# Designing a minibinder for an IclR-type protein

The target is a Pseudomonadota protein containing an IclR-type helix-turn-helix domain. Its site spans several helices, a strand and nearby loops, and faces a three-helix, 75-residue binder. All structures and binding outcomes here come from computation, not experiment.

Target sequence: MRAFRGNGRPTLAELARAVDLPHATVLRFLQTLEEEGYAAREDSRWHLTPLVFELGFAAMESLGVTDTVQEILQKLADAYSGTSNLGEANPEGVIIIGRAMAPAERRRLVVMNLRVGSVLPPASALAGGLALAPGQWTRFDYPDSNQVSVAVPVPRAGSRLLSVGISVAAPEVEGNRLEADMVPALQQAAETIAGVIRVGVV

Starting binder: SEREKKIKLLEEYREEFLAIARLAFSGKASPETKEEARKIVKKVLEEAEKDPEDEEIMKMASLILLDFIILRSFN

Computed backbone of the complex, before any changes:
Amino acid sequence: MRAFRGNGRPTLAELARAVDLPHATVLRFLQTLEEEGYAAREDSRWHLTPLVFELGFAAMESLGVTDTVQEILQKLADAYSGTSNLGEANPEGVIIIGRAMAPAERRRLVVMNLRVGSVLPPASALAGGLALAPGQWTRFDYPDSNQVSVAVPVPRAGSRLLSVGISVAAPEVEGNRLEADMVPALQQAAETIAGVIRVGVV
Amino acid sequence: SEREKKIKLLEEYREEFLAIARLAFSGKASPETKEEARKIVKKVLEEAEKDPEDEEIMKMASLILLDFIILRSFN
């Protein structure tokens, strides 16, 4: 059970004063939280329910949501000496909203043509990942550069449609390494990212 | 539409609040920045109350109150 400091069980009056709004207004939103299961009332005091523990990392994730997602992407990139991306659906394809590169990739690439905010076309692994069902994955080969991109869908995080992918040198996916190693790693990263997004921001 | 614009505006306010909450939680928010966060909560709830029959708007706005309560509990 998480410890509450200070006003862990505020009254309606205390909350209304804190936000400078009428009691009736604040009560309406507290009742909405109660209907959703996040808050409960005992003896004129309000408290958060254990359901908040599923969102209960919201405060901690708010401190490091961007850093947490970046760390996940960096671990993927490092593990396969590649470049990882988090993408979100865009009318023209997929927009990169997170990106990490292994150190060897940075030293090899003189000019970065892709960055956060870049849009990739529908004919890309990252874009293909947006339309996949849970458990599916997609692969796109670039023989001229000996590169392979692999992507998986991020489990639903509200209305946002997201995909996570990695681009690696072709040897990184030889044999059964793709299905036995990389795809599970991408799916684990996607699951963790979905959890972070559900409780806060990217 | 007017409704879609309102939903987008409330989402933008919540994102702004959460950015400030991140600074406040780490001890990097000034008193002026903390007051700005409180005003955001107030504005979001005031705007949402204008459409009290819209369950989606009311639920979305209630999440900023939840965030505010969580922030007070850890600061």
């Amino acid at each position: 059970m998480r410890a509450f400091r200070g006003n862990g069980r505020p009254t309606l009056a205390e909350l209304a004063r804190a936000v400078d709004l009428p009691h009736a207004t604040v009560l309406r939103f507290l009742q909405t939280l109660e209907e959703e299961g996040y808050a409960a009332r005992e003896d004129s005091r309000w408290h958060l329910t254990p359901l908040v523990f599923e969102l209960g990392f919201a405060a901690m994730e708010s401190l490091g949501v961007t850093d947490t997602v970046q760390e996940i992407l960096q671990k993927l990139a490092d593990a396969y000496s590649g470049t990882s991306n988090l993408g979100e659906a865009n009318p023209e394809g997929v927009i990169i909203i997170g990106r990490a590169m292994a150190p060897a990739e940075r030293r090899r690439l003189v000019v970065m043509n892709l960055r956060v905010g870049s849009v990739l076309p529908p004919a890309s692994a990252l874009a293909g990942g947006l339309a996949l069902a849970p458990g599916q994955w997609t692969r796109f080969d670039y023989p001229d550069s000996n590169q392979v991109s692999v992507a998986v869908p991020v489990p639903r995080a509200g209305s946002r449609l997201l995909s996570v992918g990695i681009s690696v040198a072709a040897p990184e996916v030889e044999g059964n390494r793709l299905e036995a190693d990389m795809v599970p790693a991408l799916q684990q990263a996607a699951e963790t990212i979905a959890g972070v997004i559900r409780v806060g921001v990217v | 539409s007017e409704r879609e614009k309102k939903i987008k505006l409330l989402e933008e306010y919540r994102e702004e609040f959460l950015a400030i909450a991140r600074l406040a939680f780490s001890g990097k928010a000034s008193p002026e920045t903390k007051e700005e966060a409180r005003k955001i909560v107030k504005k979001v709830l005031e705007e949402a109350e204008k459409d009290p029959e819209d369950e989606e708007i009311m639920k979305m706005a209630s999440l900023i109150l939840l965030d505010f309560i969580i922030l007070r509990s850890f600061n």

Each candidate is compared with the parent sequence, the best design so far. Substitutions are always in the binder, and target residues are labelled as such.

## Candidate 1

Q: Does R38K/L45F/A48V compromise predicted binding?

A: Yes, severely. In the parent sequence, helix 2 sets R38 against target A18, L45 against target L21 and F29, and A48 against target F29. The candidate cannot be placed reliably, but two enlarged side chains may crowd that ring.

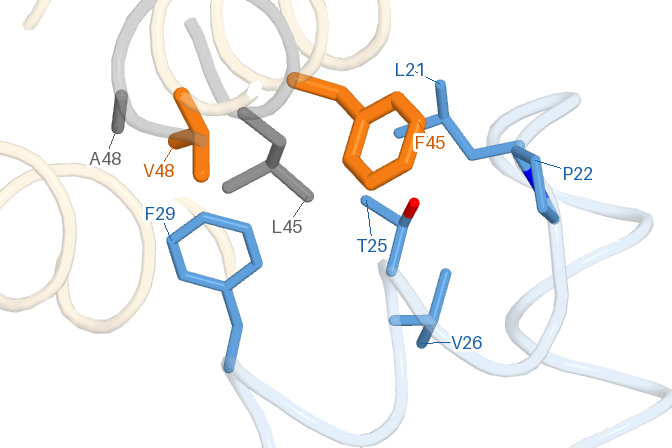
L45F/A48V overlaid on the earlier pose near target L21 and F29, with old side chains gray, new ones orange and target residues blue. Only one of the repeated predictions is pictured each time, with dashes for its possible hydrogen bonds; a bond that most other predictions lack is treated as absent in the text.

## Candidate 2

Q: With E49D/F74N, is the binder predicted to become less sticky?

A: No, stickier, and both substitutions carry forward. The pose shifts. The shorter D49 keeps the hydrogen bond to target T25 and salt bridge to target R28, and adds contact with target F29. Position 74, previously without a steady partner, hydrogen-bonds through its backbone to target R5.

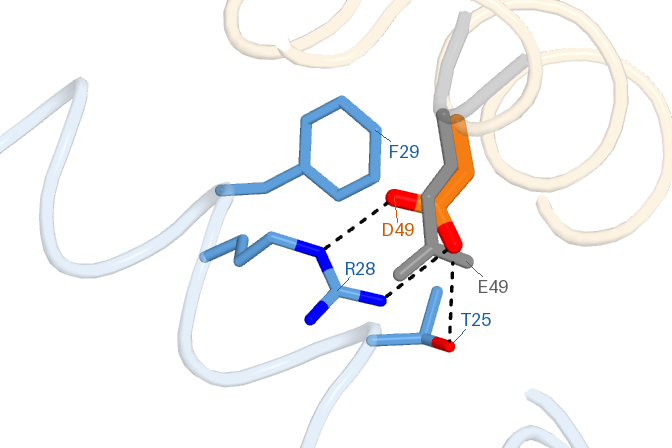
E49D beside target T25, R28 and F29.

## Candidate 3

Q: Is A19E/D67Y/R72L a good or bad idea for binding?

A: Good: predicted affinity rises, making this the parent sequence. In a shifted pose, L72 meets target M1 and A3, where arginine made only glancing contacts nearby. Y67 brushes target L55, while position 19 loses target M101. Removing two charges from helix 3 plausibly suits this nonpolar surface.

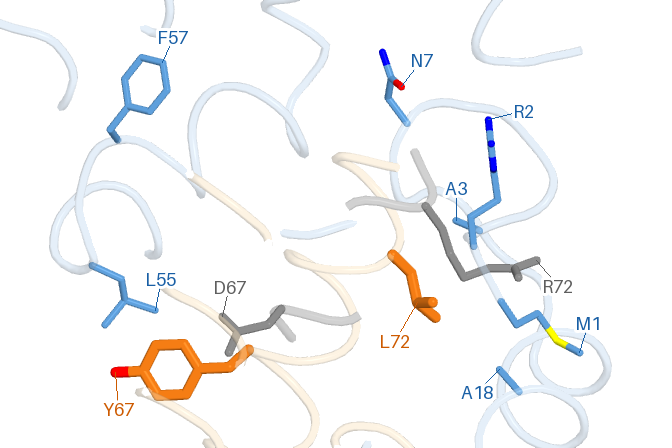
R72L and D67Y with target M1, A3, N7, A18 and L55.

## Candidate 4

Q: Does F25A/F68Y weaken modelled binding?

A: No, it roughly matches the parent sequence, which stays. Y68 touches target A18 and V19 as phenylalanine did. Shrinking position 25 gives up target A58, while binder L18 and Y67 gain target L63 and binder R22 forms a backbone hydrogen bond with target S62. These changes may offset one another.

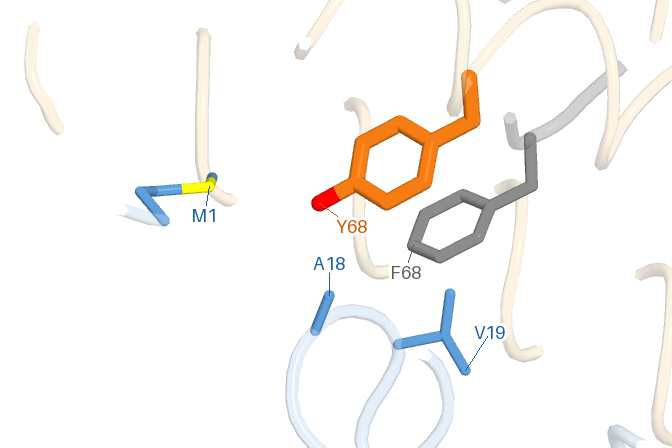
F68Y beside target M1, A18 and V19.

## Candidate 5

Q: Is L9K/F68Y/S73Q expected to make the binder less sticky?

A: Yes, so it is dropped. Y68 gains a hydrogen bond to the backbone of target A18, but Q73 only grazes target F4, G8 and L48, as serine grazed target S62. Position 9 has no steady partner either way. The contacts leave the decline unexplained.

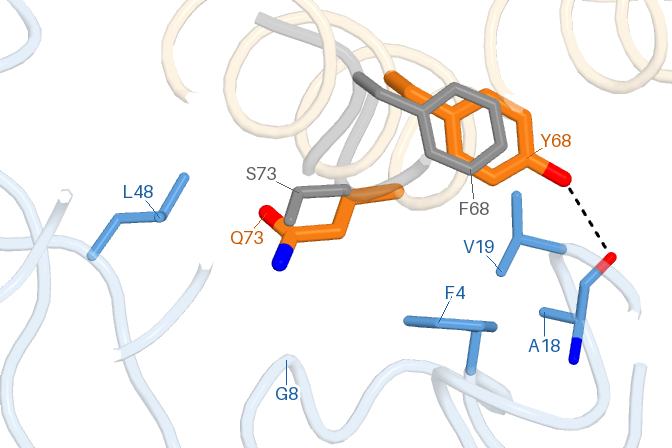
F68Y and S73Q near target F4, G8, A18, V19 and L48.

## Candidate 6

Q: Good idea or bad for binding: F25A/F68Y/S73Q?

A: Good; computed affinity rises and all three are kept. Candidate 4's gains at target S62 and L63 return, and Y68 hydrogen-bonds to target A18. Q73 now settles against target F4, N7 and G8, hydrogen-bonding to the backbone of target G6 and N7. Only S73Q separates this from candidate 4, so glutamine helps here, though candidate 5 suggests its benefit depends on the surrounding sequence.

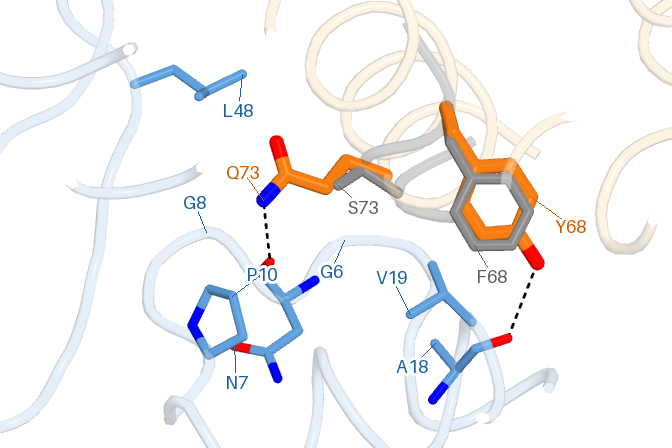
S73Q and F68Y with target G6, N7, G8, A18 and V19.

## Candidate 7

Q: Does A25Y/E46S/L72I compromise predicted binding?

A: Yes, and the parent sequence stands. Y25 reaches target M60 and N90, but the pose shifts, costing R22's bond to target S62 and Y67's contact with target L63. A ring at 25 may hold the binder away from this patch. S46 scarcely reaches target L21, while I72 retains target F4.

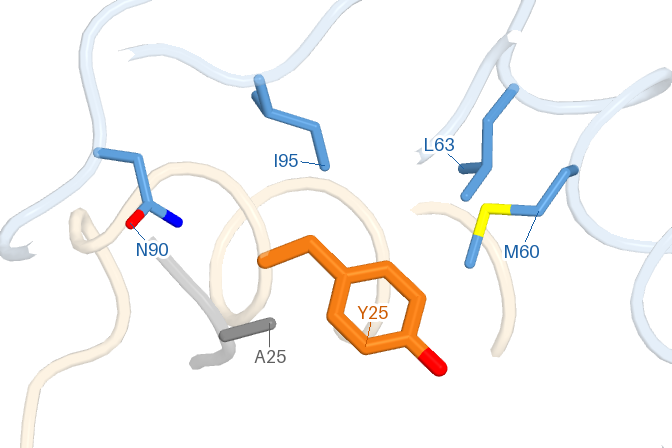
A25Y near target M60, L63 and N90.

## Candidate 8

Q: With D49E/Y67D/Q73L, does modelled stickiness fall?

A: Yes, sharply. E49 keeps the salt bridge but loses target F29. D67 gives up tyrosine's contacts with target L55 and L63, a nonpolar patch ill suited to a charge. L73 touches target G8 and L48 but loses the loop hydrogen bonds. Any of these could contribute.

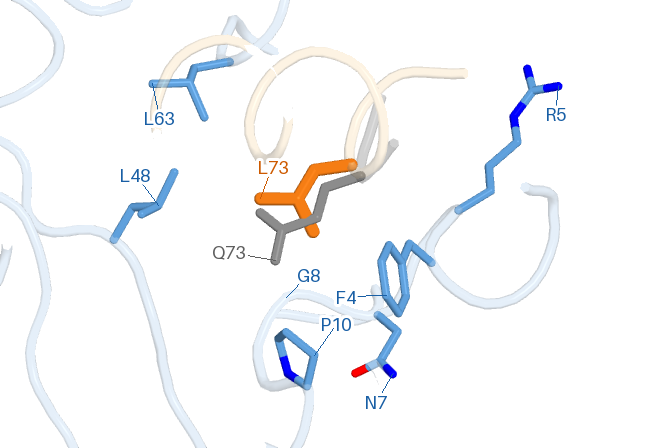
Q73L among target F4, N7, G8 and L48.

## Candidate 9

Q: Is E46Q/M60E a good or bad idea for binding?

A: Good: predicted binding strengthens, and this becomes the parent sequence. Q46, in helix 2, keeps glutamate's contact with target L21, where a neutral amide may be more comfortable. Position 60 has no steady target contact before or after. Elsewhere, binder F17 gains target L63 and binder V41 gains target V19, though the cause is unclear.

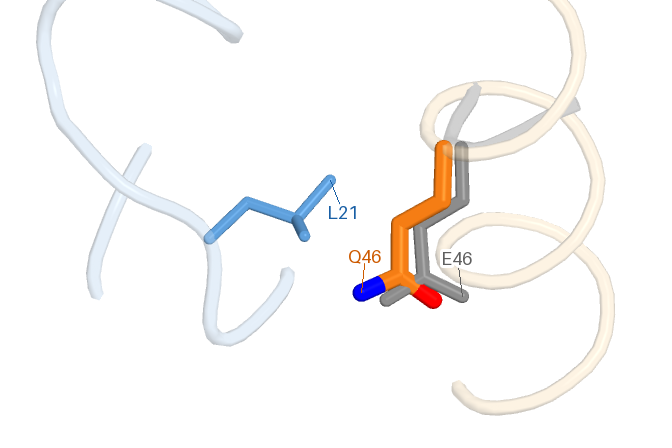
E46Q against target L21.

## Candidate 10

Q: Does S30T/R38K/L71F weaken computed binding?

A: No, it about matches the parent sequence, which is retained. K38 keeps target V19 but loses arginine's salt bridge to target D20, and F71 only skims target L63, where leucine sat firmly. Loop position 30 stays off the interface. New contacts, from binder A21 to target L63 and binder N74 to target G64, may compensate.

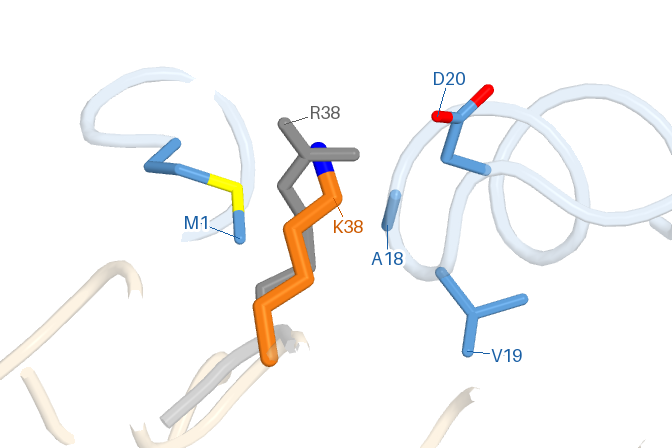
R38K near target V19 and D20.

## Candidate 11

Q: Is the L18F/L72W/N74L binder predicted to be less sticky?

A: Yes, much less. The pose shifts, and position 72 loses target M1 and F4 while 74 loses target V65. In helix 1, F18 keeps target L63 but not target A59 or S62. The larger rings may simply not fit.

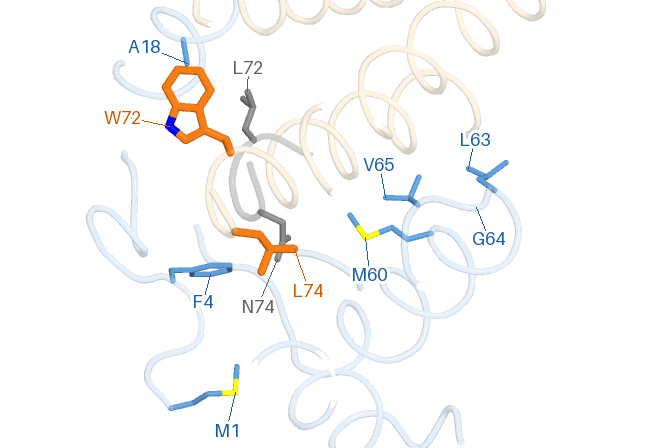
N74L and L72W with target M1, F4, G64 and V65.

## Candidate 12

Q: Good or bad for binding: L45M/P52W/L72Q?

A: Neither; predicted binding holds steady, and the parent sequence stays. Flexible M45 keeps target L21 and F29 and adds target V26. W52, in a loop, leans on target R28 more than proline did. Q72 keeps target F4 but not target M1, so 72 evidently need not be hydrophobic. Binder K42 loses its hydrogen bond to target D20's backbone, perhaps offsetting the gains.

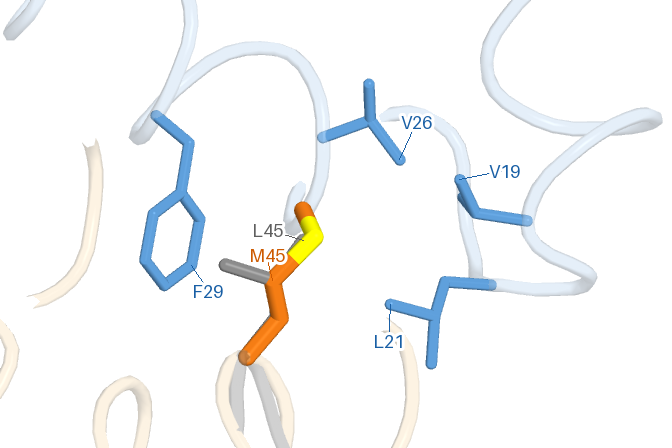
L45M among target V19, L21, V26 and F29.

## Candidate 13

Q: Does M58K/I69L/L72Y compromise modelled binding?

A: Yes, heavily. Like tryptophan earlier, Y72 finds no steady partner, and the shifted helix 1 loses contacts with target S62 and L63. K58 trades target R28 for target T32, perhaps avoiding a like charge. L69 retains isoleucine's contacts with target L15 and L48, making it the least obvious cause.

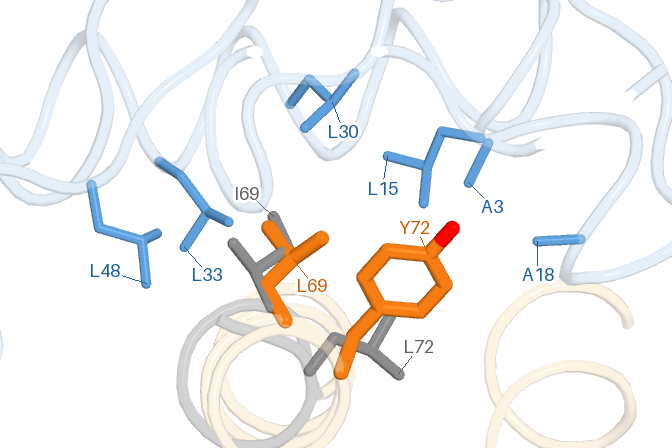
I69L and L72Y near target A3, L15, A18 and L48.

## Candidate 14

Q: With Y67N/L72R/N74Q, does expected stickiness drop?

A: Yes, greatly. N67 loses target L55 and L63, echoing the earlier aspartate. As the pose shifts, R72 exchanges target M1 and F4 for target A18, and Q74 loses target V65. Helix 3 seems to give up much of its nonpolar grip.

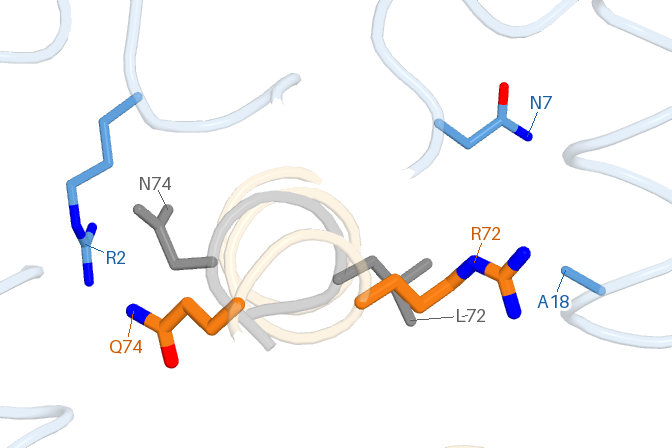
L72R and N74Q near target R2, N7 and A18.

## Candidate 15

Q: Is P52K/E55M a good or bad idea for binding?

A: Bad; predicted binding drops. K52 puts a positive charge beside target R28, where neutral proline and tryptophan were tolerated, suggesting repulsion. Previously unengaged position 55 merely brushes target E35, and helix 1 loses contacts with target L63.

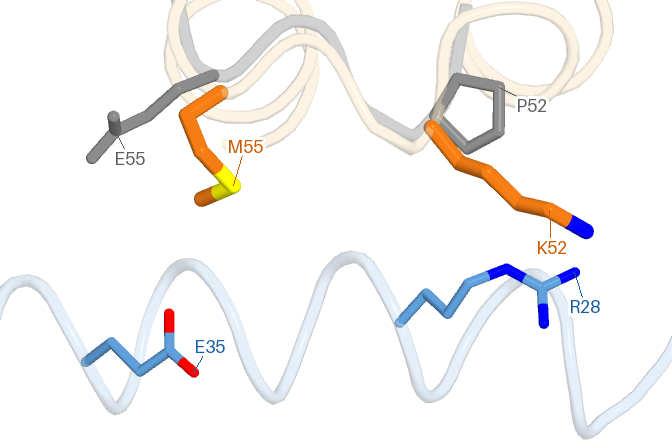
P52K and E55M beside target R28 and E35.

## Candidate 16

Q: Does K42L/Y68W/Q73W compromise computed binding?

A: Yes, by a wide margin, and the pose shifts. L42 keeps target L21 but loses lysine's salt bridge and hydrogen bond to target D20. W68 moves its hydrogen bond from target A18 to target V19 and loses target M1. W73 reaches target P10 and L48 but forfeits the bond to target N7. Added bulk apparently cannot replace these polar links.

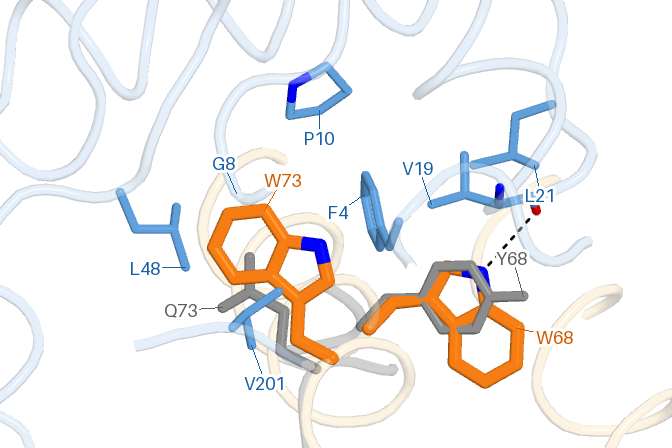
Q73W and Y68W with target F4, P10, V19 and L48.

## What the target wants

The best design is candidate 9, predicted to bind far better than the start, with a confidently modelled interface. It carries A19E/F25A/E46Q/E49D/M60E/D67Y/F68Y/R72L/S73Q/F74N.

Final binder: SEREKKIKLLEEYREEFLEIARLAASGKASPETKEEARKIVKKVLQEADKDPEDEEIMKEASLILLYYIILLQNN

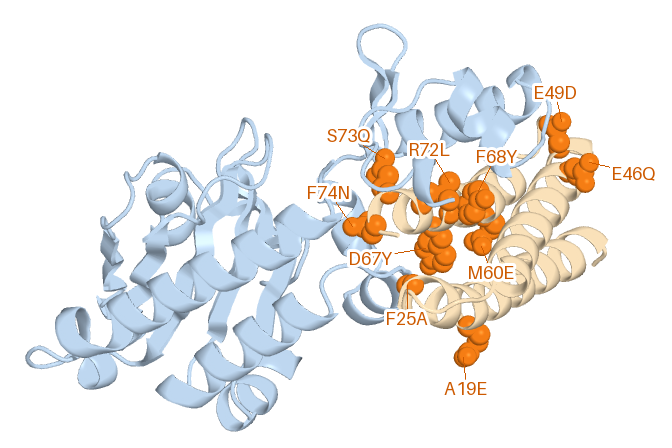
The final complex, with the target pale blue, the binder pale orange and side chains that differ from the start as orange spheres.

The predictions favor a nonpolar core. Binder L45, A48, M58 and A61 surround target F29, while binder L65, L66, I69 and I70 cover the surface around target L33 and L48. Binder F17, L18, Y67 and L71 gather around target L63, apparently helped by a small residue at 25.

At the rim, they favor matched charges: binder K42 with target D20, binder D49 with target R28, and binder K59 with target E36. Binder Y68 and Q73 supply hydrogen bonds to the target backbone. Position 72 suits leucine and tolerates glutamine, and 45 tolerates methionine.

The predictions disfavor rings or arginine at 72, short polar residues at 67, added bulk at 45 and 48 together, hydrophobic replacements at 42 or 73, and positive charge near target R28. These substitutions were tried in combinations, so each warning remains an inference.